# Nanobody mutations against a Nocardiopsaceae protein

The target is a putative fused transcriptional regulator/phosphomethylpyrimidine kinase from Nocardiopsaceae.

Target sequence, possibly a single domain: MAFSDTASADLRRRIIDDIRALADFLDLNPDLPLGPHTRVEMVYFPHTDTEDEAFDEVADVAALLGRIPAWEGEHYVVEHTHGAGRYRAVAIPDDVRAAYRAWLTYTGHVRPD

Starting nanobody, numbered sequentially: EVQLQASGGGLVQAGGSLRLSCAASRSVDDMRLLGWYRQAPGKQRELVASIASSGRIYYPDSVKGRFAISRDNAENTVYLQMNSLKPEDTAVYYCNTIDKRGNQFWGQGTQVTVSS

Predicted complex (target, then binder):
């Protein structure tokens, strides 16, 4: 099953190479601070027409990882953790998106459309 | 609410097979993820198989090739076929579902005991 918002094969390889290059850069620059709570996070957001499709993609990622999706606040999330790094798939319910847009319109931060 | 009824456990010799069943009170088509877990005494509960609504399946290395999860939508039932059983598979087995809202539901456990 194809996922709705994936990079091309070339871009995917470049993203992975860039992550490796960033790690090398940190290794060569030991005076840059890394704290004990430093985290590295990659996030996949499904780009689908319906929330059901987005939630299905998160469940598919869960099956690939052997994990269970869970709610983190109002976001539906599955993650894989490897030390300080983690990979996440995140879906946001339509009512949560609608509530956020209504809030932005009320506060004047963002106009609808 | 989803009610889950697990059955099919028992005592079996090493190398034998068992098939666990988990009957759901609601359509398994309404579930995003269906799974089987096990817990041995003094150990944490572990996932041994899951199936997503898309049909994508997961097994950990400890059971891959020996266990098979399946579902029967007409019977609202999830199965775990366990082959080539080993004494280390001895545990209470639980079925679990995640519905379309992300709510998690657990069945009662069924004991599987594998004698050497």
């Amino acid at each position: 099953m194809a996922f709705s918002d994936t990079a091309s094969a070339d871009l995917r390889r470049r993203i992975i190479d860039d992550i490796r290059a960033l790690a090398d850069f940190l290794d060569l620059n030991p005076d840059l601070p890394l704290g004990p709570h430093t985290r590295v996070e990659m996030v996949y957001f499904p780009h689908t027409d319906t929330e059901d499709e987005a939630f299905d993609e998160v469940a598919d990622v869960a099956a690939l990882l052997g994990r269970i999706p869970a709610w983190e606040g109002e976001h539906y999330v599955v993650e894989h953790t490897h030390g300080a790094g983690r990979y996440r798939a995140v879906a946001i319910p339509d009512d949560v998106r609608a509530a956020y847009r209504a809030w932005l319109t009320y506060t004047g931060h963002v106009r609808p459309d | 609410e989803v009610q889950l009824q697990a059955s099919g456990g028992g005592l079996v010799q090493a190398g034998g097979s068992l098939r666990l069943s988990c009957a759901a009170s609601r359509s398994v088509d309404d579930m995003r993820l269906l799974g089987w877990y096990r817990q041995a005494p003094g150990k944490q509960r572990e996932l041994v198989a899951s199936i997503a609504s898309s049909g994508r399946i997961y097994y950990p290395d400890s059971v891959k090739g020996r266990f098979a999860i399946s579902r029967d939508n007409a019977e609202n039932t999830v199965y775990l076929q366990m082959n080539s059983l080993k004494p280390e598979d001895t545990a209470v087995y639980y079925c679990n579902t995640i519905d379309k809202r992300g709510n998690q539901f657990w069945g009662q456990g069924t004991q599987v005991t594998v004698s050497s």

All structures and binding outcomes here are computed predictions, not measurements.

## Trial 1

Does Ala52Ser improve binding?

Prediction: No, it is about the same, and the parent sequence stays. Binder Ala52, in CDR2, grazes target Ala59, Asp60 and Ala63. Serine packs against Asp60 and hydrogen-bonds to it, perhaps gaining only what it loses by shedding water.

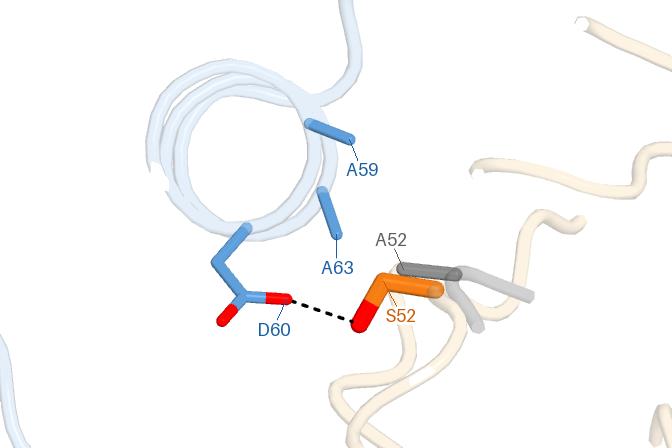
Ala52Ser, old side chain gray and new orange, with target Ala59, Asp60 and Ala63 in blue. Throughout, dashed lines are the polar contacts of just the one model drawn; the discussion ignores those that don't recur across predictions.

## Trial 2

Where does Arg56Tyr/Ile98Phe/Gly102Tyr land relative to the parent sequence?

Prediction: Below it. Binder Arg56 (CDR2) originally rests on target Ala63 and Leu64. In CDR3, Ile98 meets target Ile68, and Gly102 skims Trp71 and Tyr76. Three new rings may crowd the interface, but the variant cannot be placed reliably.

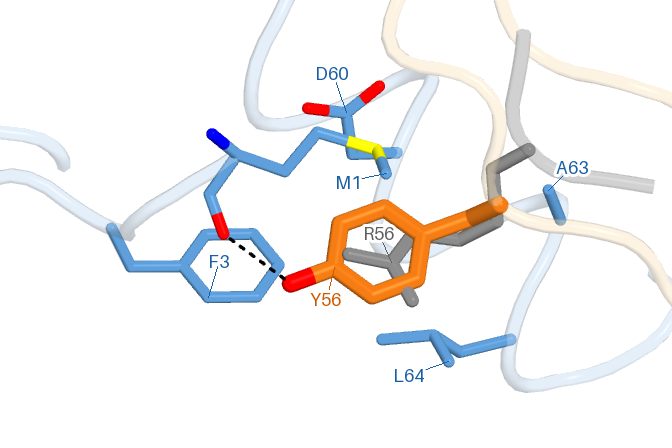
Arg56Tyr near target Asp60, Ala63 and Leu64.

## Trial 3

Is Ser53Met/Ser54Pro/Lys100Ile favourable for binding?

Prediction: No, very unfavourable. The CDR2 serines hydrogen-bond to the target's helical Asp56 and Asp60, respectively, while CDR3's Lys100 brushes Asp52 and Phe55. The variant's pose is uncertain, but nonpolar replacements plausibly suit this acidic surface poorly.

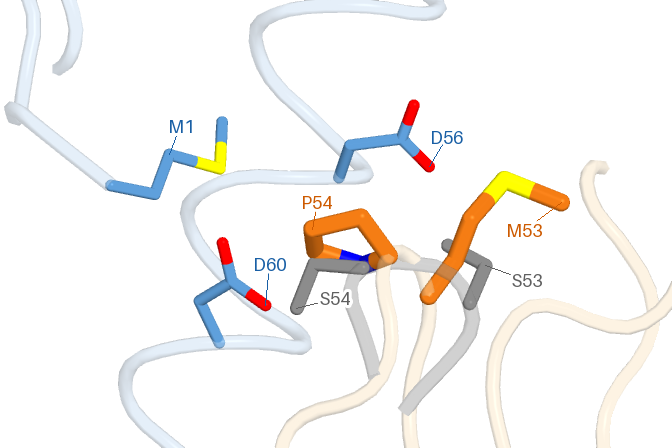
Ser53Met and Ser54Pro overlaid on the parent pose, near target Asp56 and Asp60.

## Trial 4

Is Arg56Phe/Tyr58Gln/Arg101Met likely to strengthen binding?

Prediction: No, it probably weakens it greatly. In the parent sequence, CDR2's Tyr58 covers target Ala63, Leu65 and Gly66, and the backbone of CDR3's Arg101 hydrogen-bonds to target Trp71. No dependable pose emerges, and no mutation can be singled out.

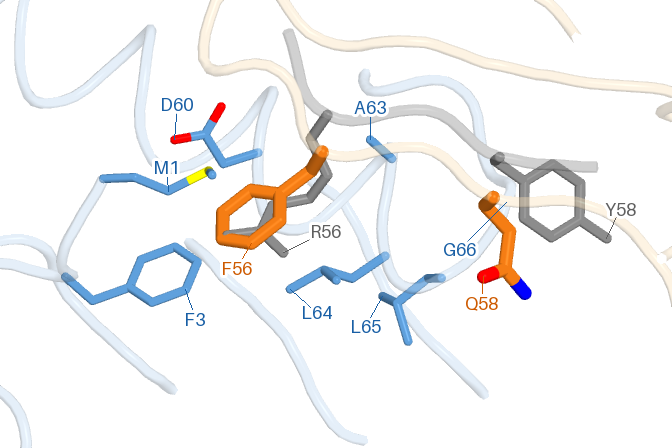
Arg56Phe and Tyr58Gln near target Ala63, Leu64, Leu65 and Gly66.

## Trial 5

Does binding drop with Ser54Gly/Tyr58Ser/Lys100Gln?

Prediction: Yes, steeply. The binder gives up the hydroxyl that bonds to target Asp60, the ring over Ala63 and a positive charge near Asp52. Any of these could matter, and the new contacts are unresolved.

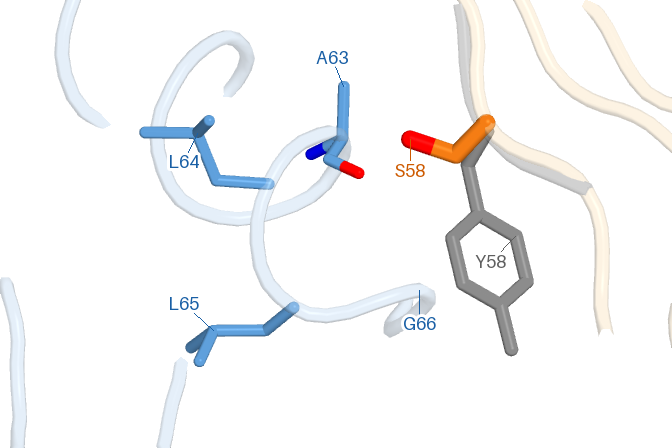
Tyr58Ser overlaid on the parent pose, near target Ala63, Leu65 and Gly66.

## Trial 6

Does Leu33Tyr/Tyr58Arg/Lys100Leu make a weaker binder?

Prediction: Yes, much weaker. Leu33, in CDR1, lightly touches target Ala59, Ala62, Arg67 and Pro69. Tyrosine adds bulk there, while arginine at binder position 58 brings charge to an uncharged patch. Without a trustworthy pose, both remain only suspects.

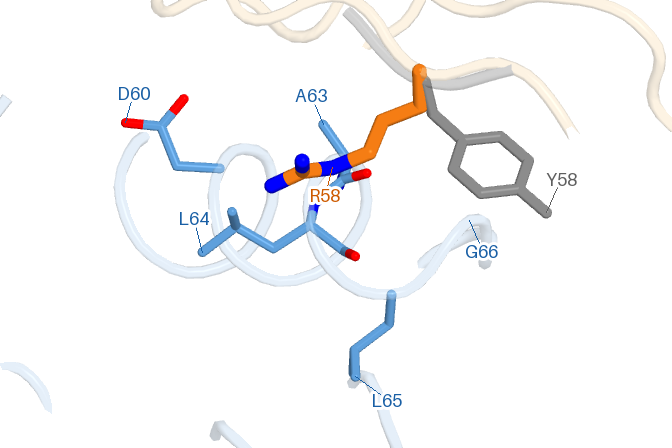
Tyr58Arg overlaid on the parent pose, near target Ala63, Leu65 and Gly66.

## Trial 7

Does Tyr58Ile alone improve binding?

Prediction: No, it is a large regression. The binder no longer settles convincingly on the target. Hydrophobicity alone seems insufficient: branched isoleucine may fail to mimic a flat ring lying where the target's helix gives way to a loop at Gly66.

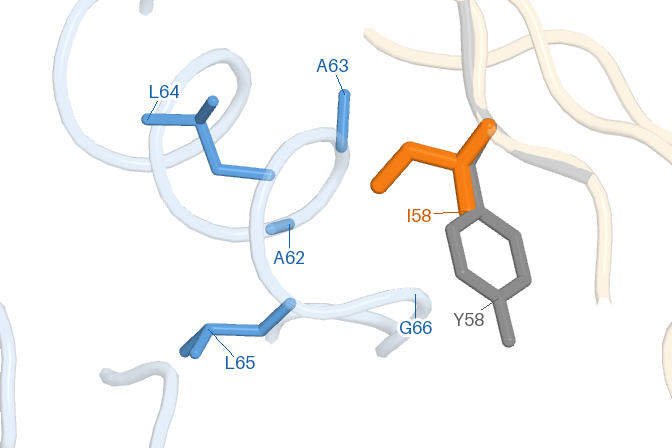
Tyr58Ile overlaid on the parent pose, near target Ala63, Leu65 and Gly66.

## Trial 8

Where does Ala52Tyr/Arg56Trp/Lys100Met land against the parent sequence?

Prediction: Far below it. Binder positions 52 and 56 both face the helix around target Ala63, where two large rings may not fit. A positive charge near target Asp52 also disappears. The pose is too uncertain to separate these explanations.

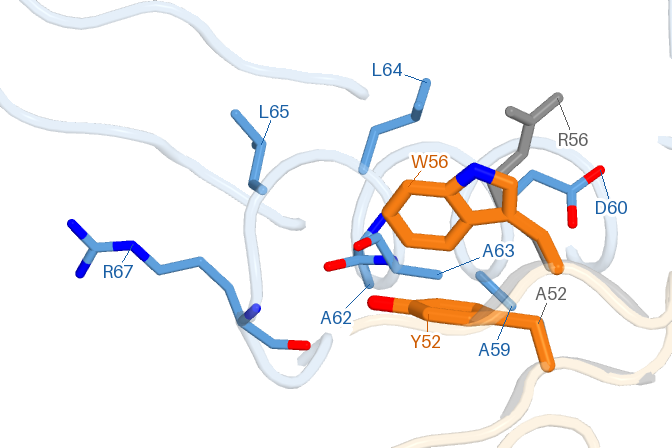
Ala52Tyr and Arg56Trp overlaid on the parent pose, near target Asp60, Ala63 and Leu64.

## Trial 9

Is Tyr58Glu a favourable change?

Prediction: No, unfavourable. No reliable arrangement replaces the tyrosine's packing on target Ala63, Leu65 and Gly66. Since nonpolar isoleucine also fares badly, the missing ring is a likelier common cause than the added charge.

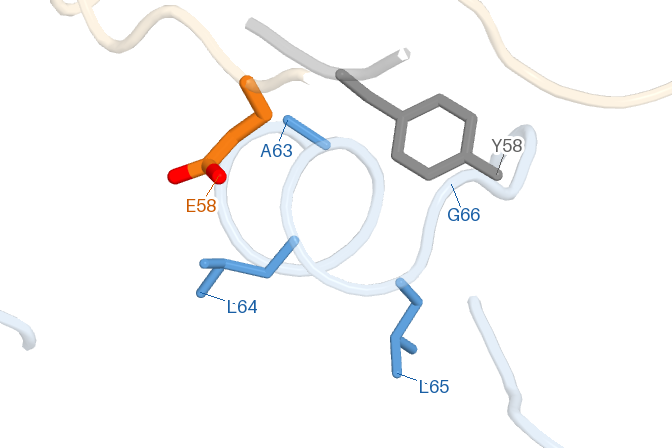
Tyr58Glu near target Ala63, Leu65 and Gly66.

## Trial 10

Is Ser54Tyr/Arg56Phe/Asn96Met likely to strengthen binding?

Prediction: No, it probably weakens it sharply. Two rings replace the binder residues meeting target Asp60, Ala63 and Leu64, and methionine replaces a CDR3 asparagine that grazes target Ile68. The variant's placement is unclear, leaving the loss unexplained.

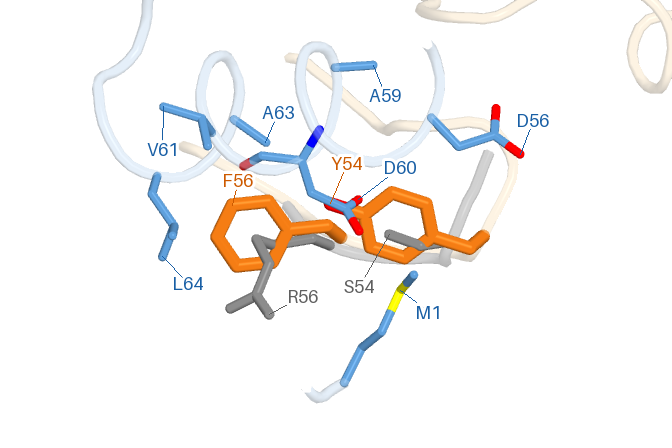
Ser54Tyr and Arg56Phe overlaid on the parent pose, near target Asp56, Asp60 and Leu64.

## Trial 11

Does binding drop with Leu33Phe/Lys100Asn/Arg101Lys?

Prediction: Yes, substantially, and no credible pose remains. Every variant so far that removes binder Lys100's charge near target Asp52 fares badly, but always alongside other mutations, such as this bulkier residue near target Ala59.

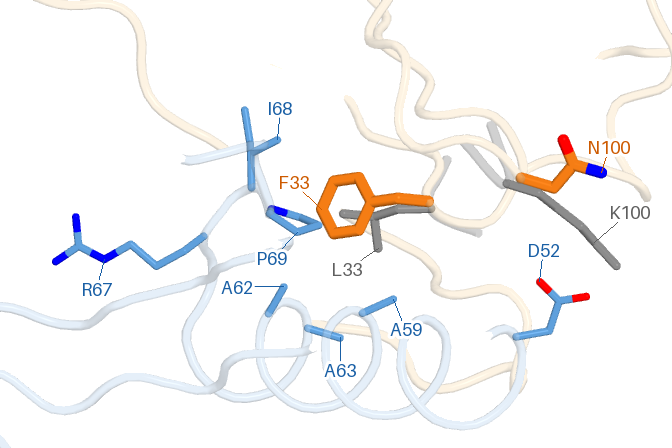
Leu33Phe and Lys100Asn near target Asp52, Ala59 and Pro69.

## Trial 12

Does Arg32Ala/Ser54Tyr/Arg56Thr make a weaker binder?

Prediction: No, roughly equivalent, so the parent sequence stays. Removing CDR1's Arg32 sacrifices salt bridges to target Asp52 and Asp56, a backbone hydrogen bond and packing on Phe55. New contacts may compensate: binder Tyr54 packs against target Met1, Asp56 and Asp60, both Tyr54's backbone and Thr56 hydrogen-bond to Asp60, and Lys100 pairs with Asp56.

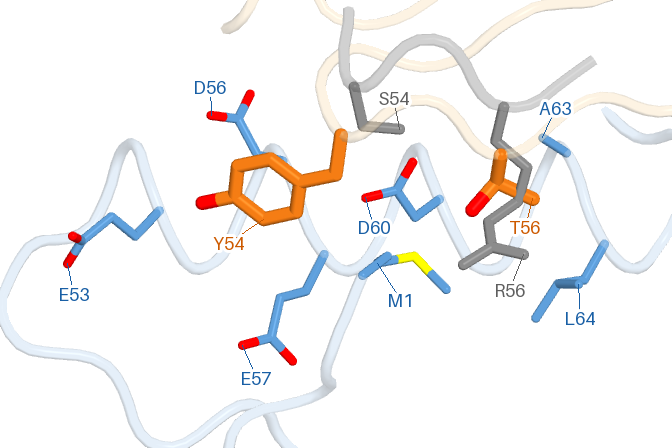
Ser54Tyr and Arg56Thr near target Met1, Asp56 and Asp60.

## Trial 13

Does Arg56Phe alone improve binding?

Prediction: No, it is neither better nor worse, and is not kept. The ring trades target Ala63 for Met1, Phe3 and Asp60 while retaining Leu64, but binder Ser53 loses its hydrogen bond to target Asp56. By itself, this mutation does not account for the losses in trials 4 and 10.

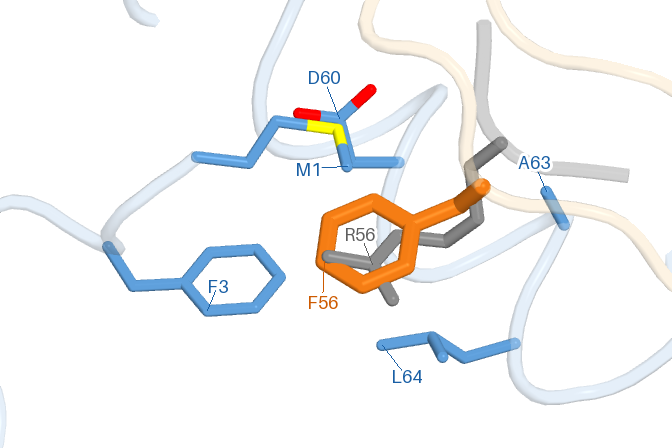
Arg56Phe near target Met1, Phe3, Asp60 and Leu64.

## Trial 14

Where does Ser53Arg land relative to the parent sequence?

Prediction: Above it, and it becomes the parent sequence. Serine offers one hydrogen bond to target Asp56, whereas arginine forms salt bridges with both Asp52 and Asp56. Its reach and positive charge appear to suit carboxylates one helical turn apart.

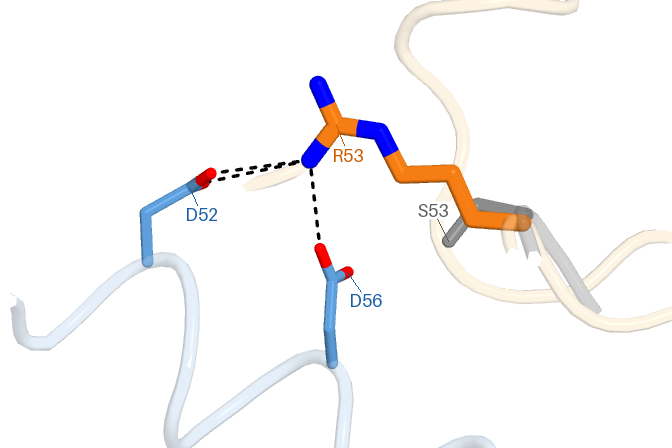
Ser53Arg with target Asp52 and Asp56.

## Trial 15

Is Ala52Ser favourable in this new background?

Prediction: It is neutral, and is not kept. Binder Ala52 now already packs against target Asp60. Serine adds a hydrogen bond there, while binder Arg56 slips off target Ala63. An extra hydrogen bond need not bring a net gain.

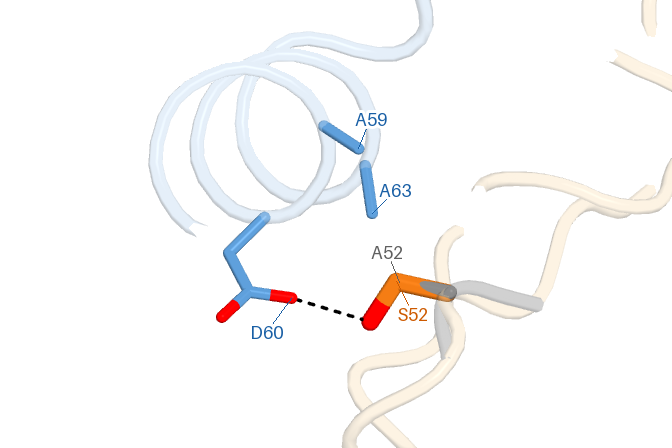
Ala52Ser near target Ala59, Asp60 and Ala63.

## Trial 16

Is Tyr58Gly likely to strengthen binding?

Prediction: No, it probably weakens it. Packing on target Ala63, Leu65 and Gly66 dwindles to a faint touch on Ala63, which binder Arg56 also leaves. Glycine adds neither bulk nor charge, again suggesting that the ring itself matters.

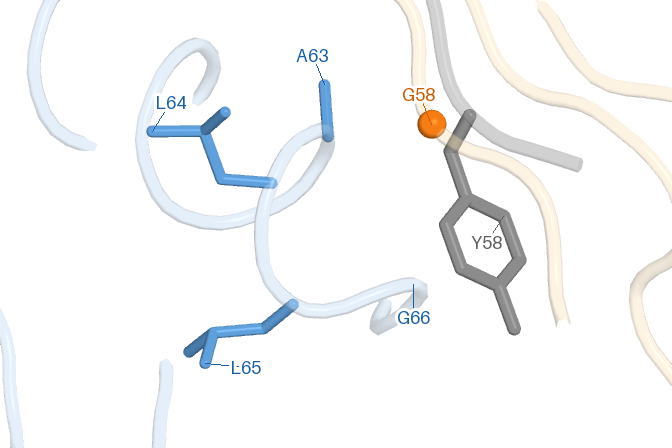
Tyr58Gly near target Ala63, Leu65 and Gly66.

## Trial 17

Does binding drop with Lys100Arg/Arg101Gly/Gly102Asn?

Prediction: No, it climbs, and all three join the parent sequence. Binder Arg100 turns a glancing contact into a salt bridge with target Asp52. Asn102 packs against target Phe55, Trp71 and Tyr76, an aromatic cluster that glycine hardly reaches. Together these seem to outweigh position 101's lost backbone bond to target Trp71.

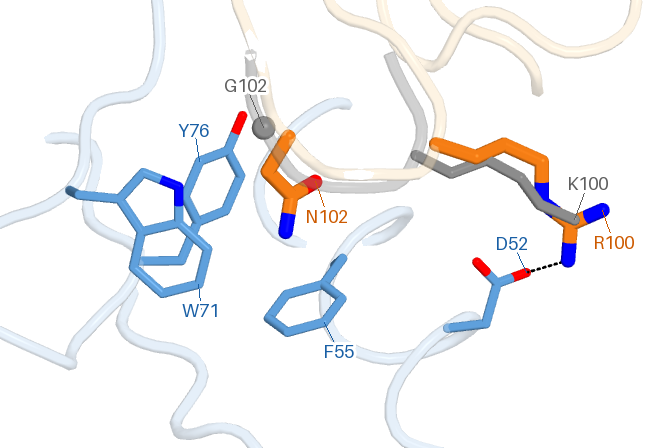
Lys100Arg and Gly102Asn with target Asp52, Phe55, Trp71 and Tyr76.

## Trial 18

Does Tyr58Pro/Arg100Gln/Asn102Ser make a weaker binder?

Prediction: Yes, far weaker, so the parent sequence stays. Proline meets target Ala63 and Leu64 but abandons Leu65 and Gly66, glutamine loses the salt bridge to Asp52, and the shorter serine misses Phe55. New packing by binder Arg32 and Trp106 apparently cannot compensate.

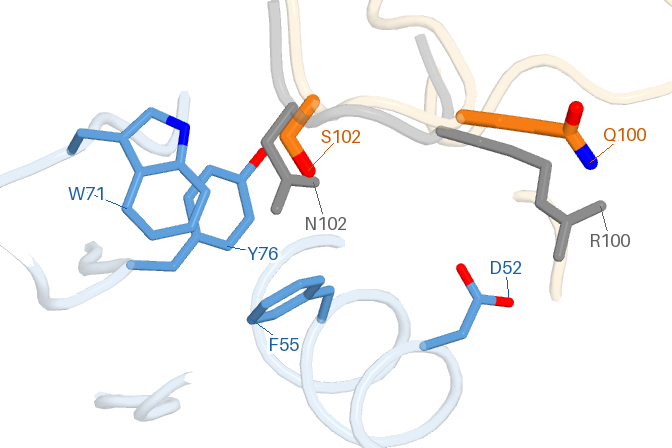
Arg100Gln and Asn102Ser with target Asp52, Phe55, Trp71 and Tyr76.

## Trial 19

Does Arg56Ile/Ile98Leu/Asn103Glu improve binding?

Prediction: Yes, and all three are kept. Binder Ile56 packs on target Met1, Asp60, Ala63 and Leu64, giving up arginine's Phe3 contact and hydrogen bond to the Met1 backbone. Binder position 98 shifts from target Ile68 to Pro69, while CDR3's position 103 still makes no lasting contact. Binder Asn102 gains a hydrogen bond to target Tyr76, though Tyr58 leaves Ala63. A better nonpolar fit is plausible, but no mutation is isolated.

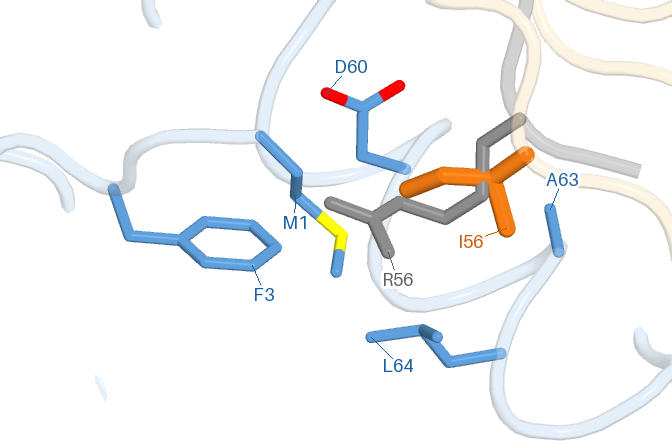
Arg56Ile near target Met1, Asp60, Ala63 and Leu64.

## What the predictions favor

The best design carries Ser53Arg, Arg56Ile, Ile98Leu, Lys100Arg, Arg101Gly, Gly102Asn and Asn103Glu. It is predicted to bind far better than the start, with moderate confidence in its interface.

Final sequence: EVQLQASGGGLVQAGGSLRLSCAASRSVDDMRLLGWYRQAPGKQRELVASIARSGIIYYPDSVKGRFAISRDNAENTVYLQMNSLKPEDTAVYYCNTLDRGNEQFWGQGTQVTVSS

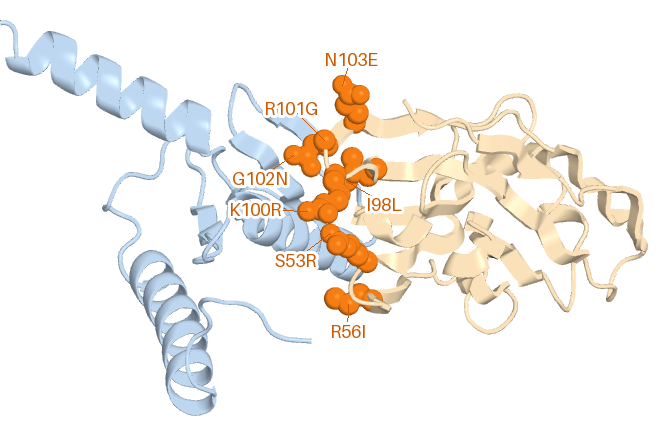
The final complex, target pale blue and binder pale orange, with mutated side chains as orange spheres.

Along the target's acidic helix, the predictions favor positive charges and hydrogen-bond donors. Binder Arg32, Arg53 and Arg100 share target Asp52 and Asp56, and Ser54 bonds to Asp60. Only Arg53's benefit is shown in isolation.

From target Ala63 to Pro69, they favor mostly nonpolar packing by binder Leu33, Leu47, Ile56, Leu98 and especially Tyr58. Position 56 tolerates varied side chains. Against target Phe55, Trp71 and Tyr76, binder Asn102 supplies both packing and a hydrogen bond.

The predictions argue most clearly against replacing binder Tyr58, since every substitution tried accompanies a loss. More tentatively, they discourage uncharged residues at binder position 100 and aromatic rings at 33, both tested only in combination.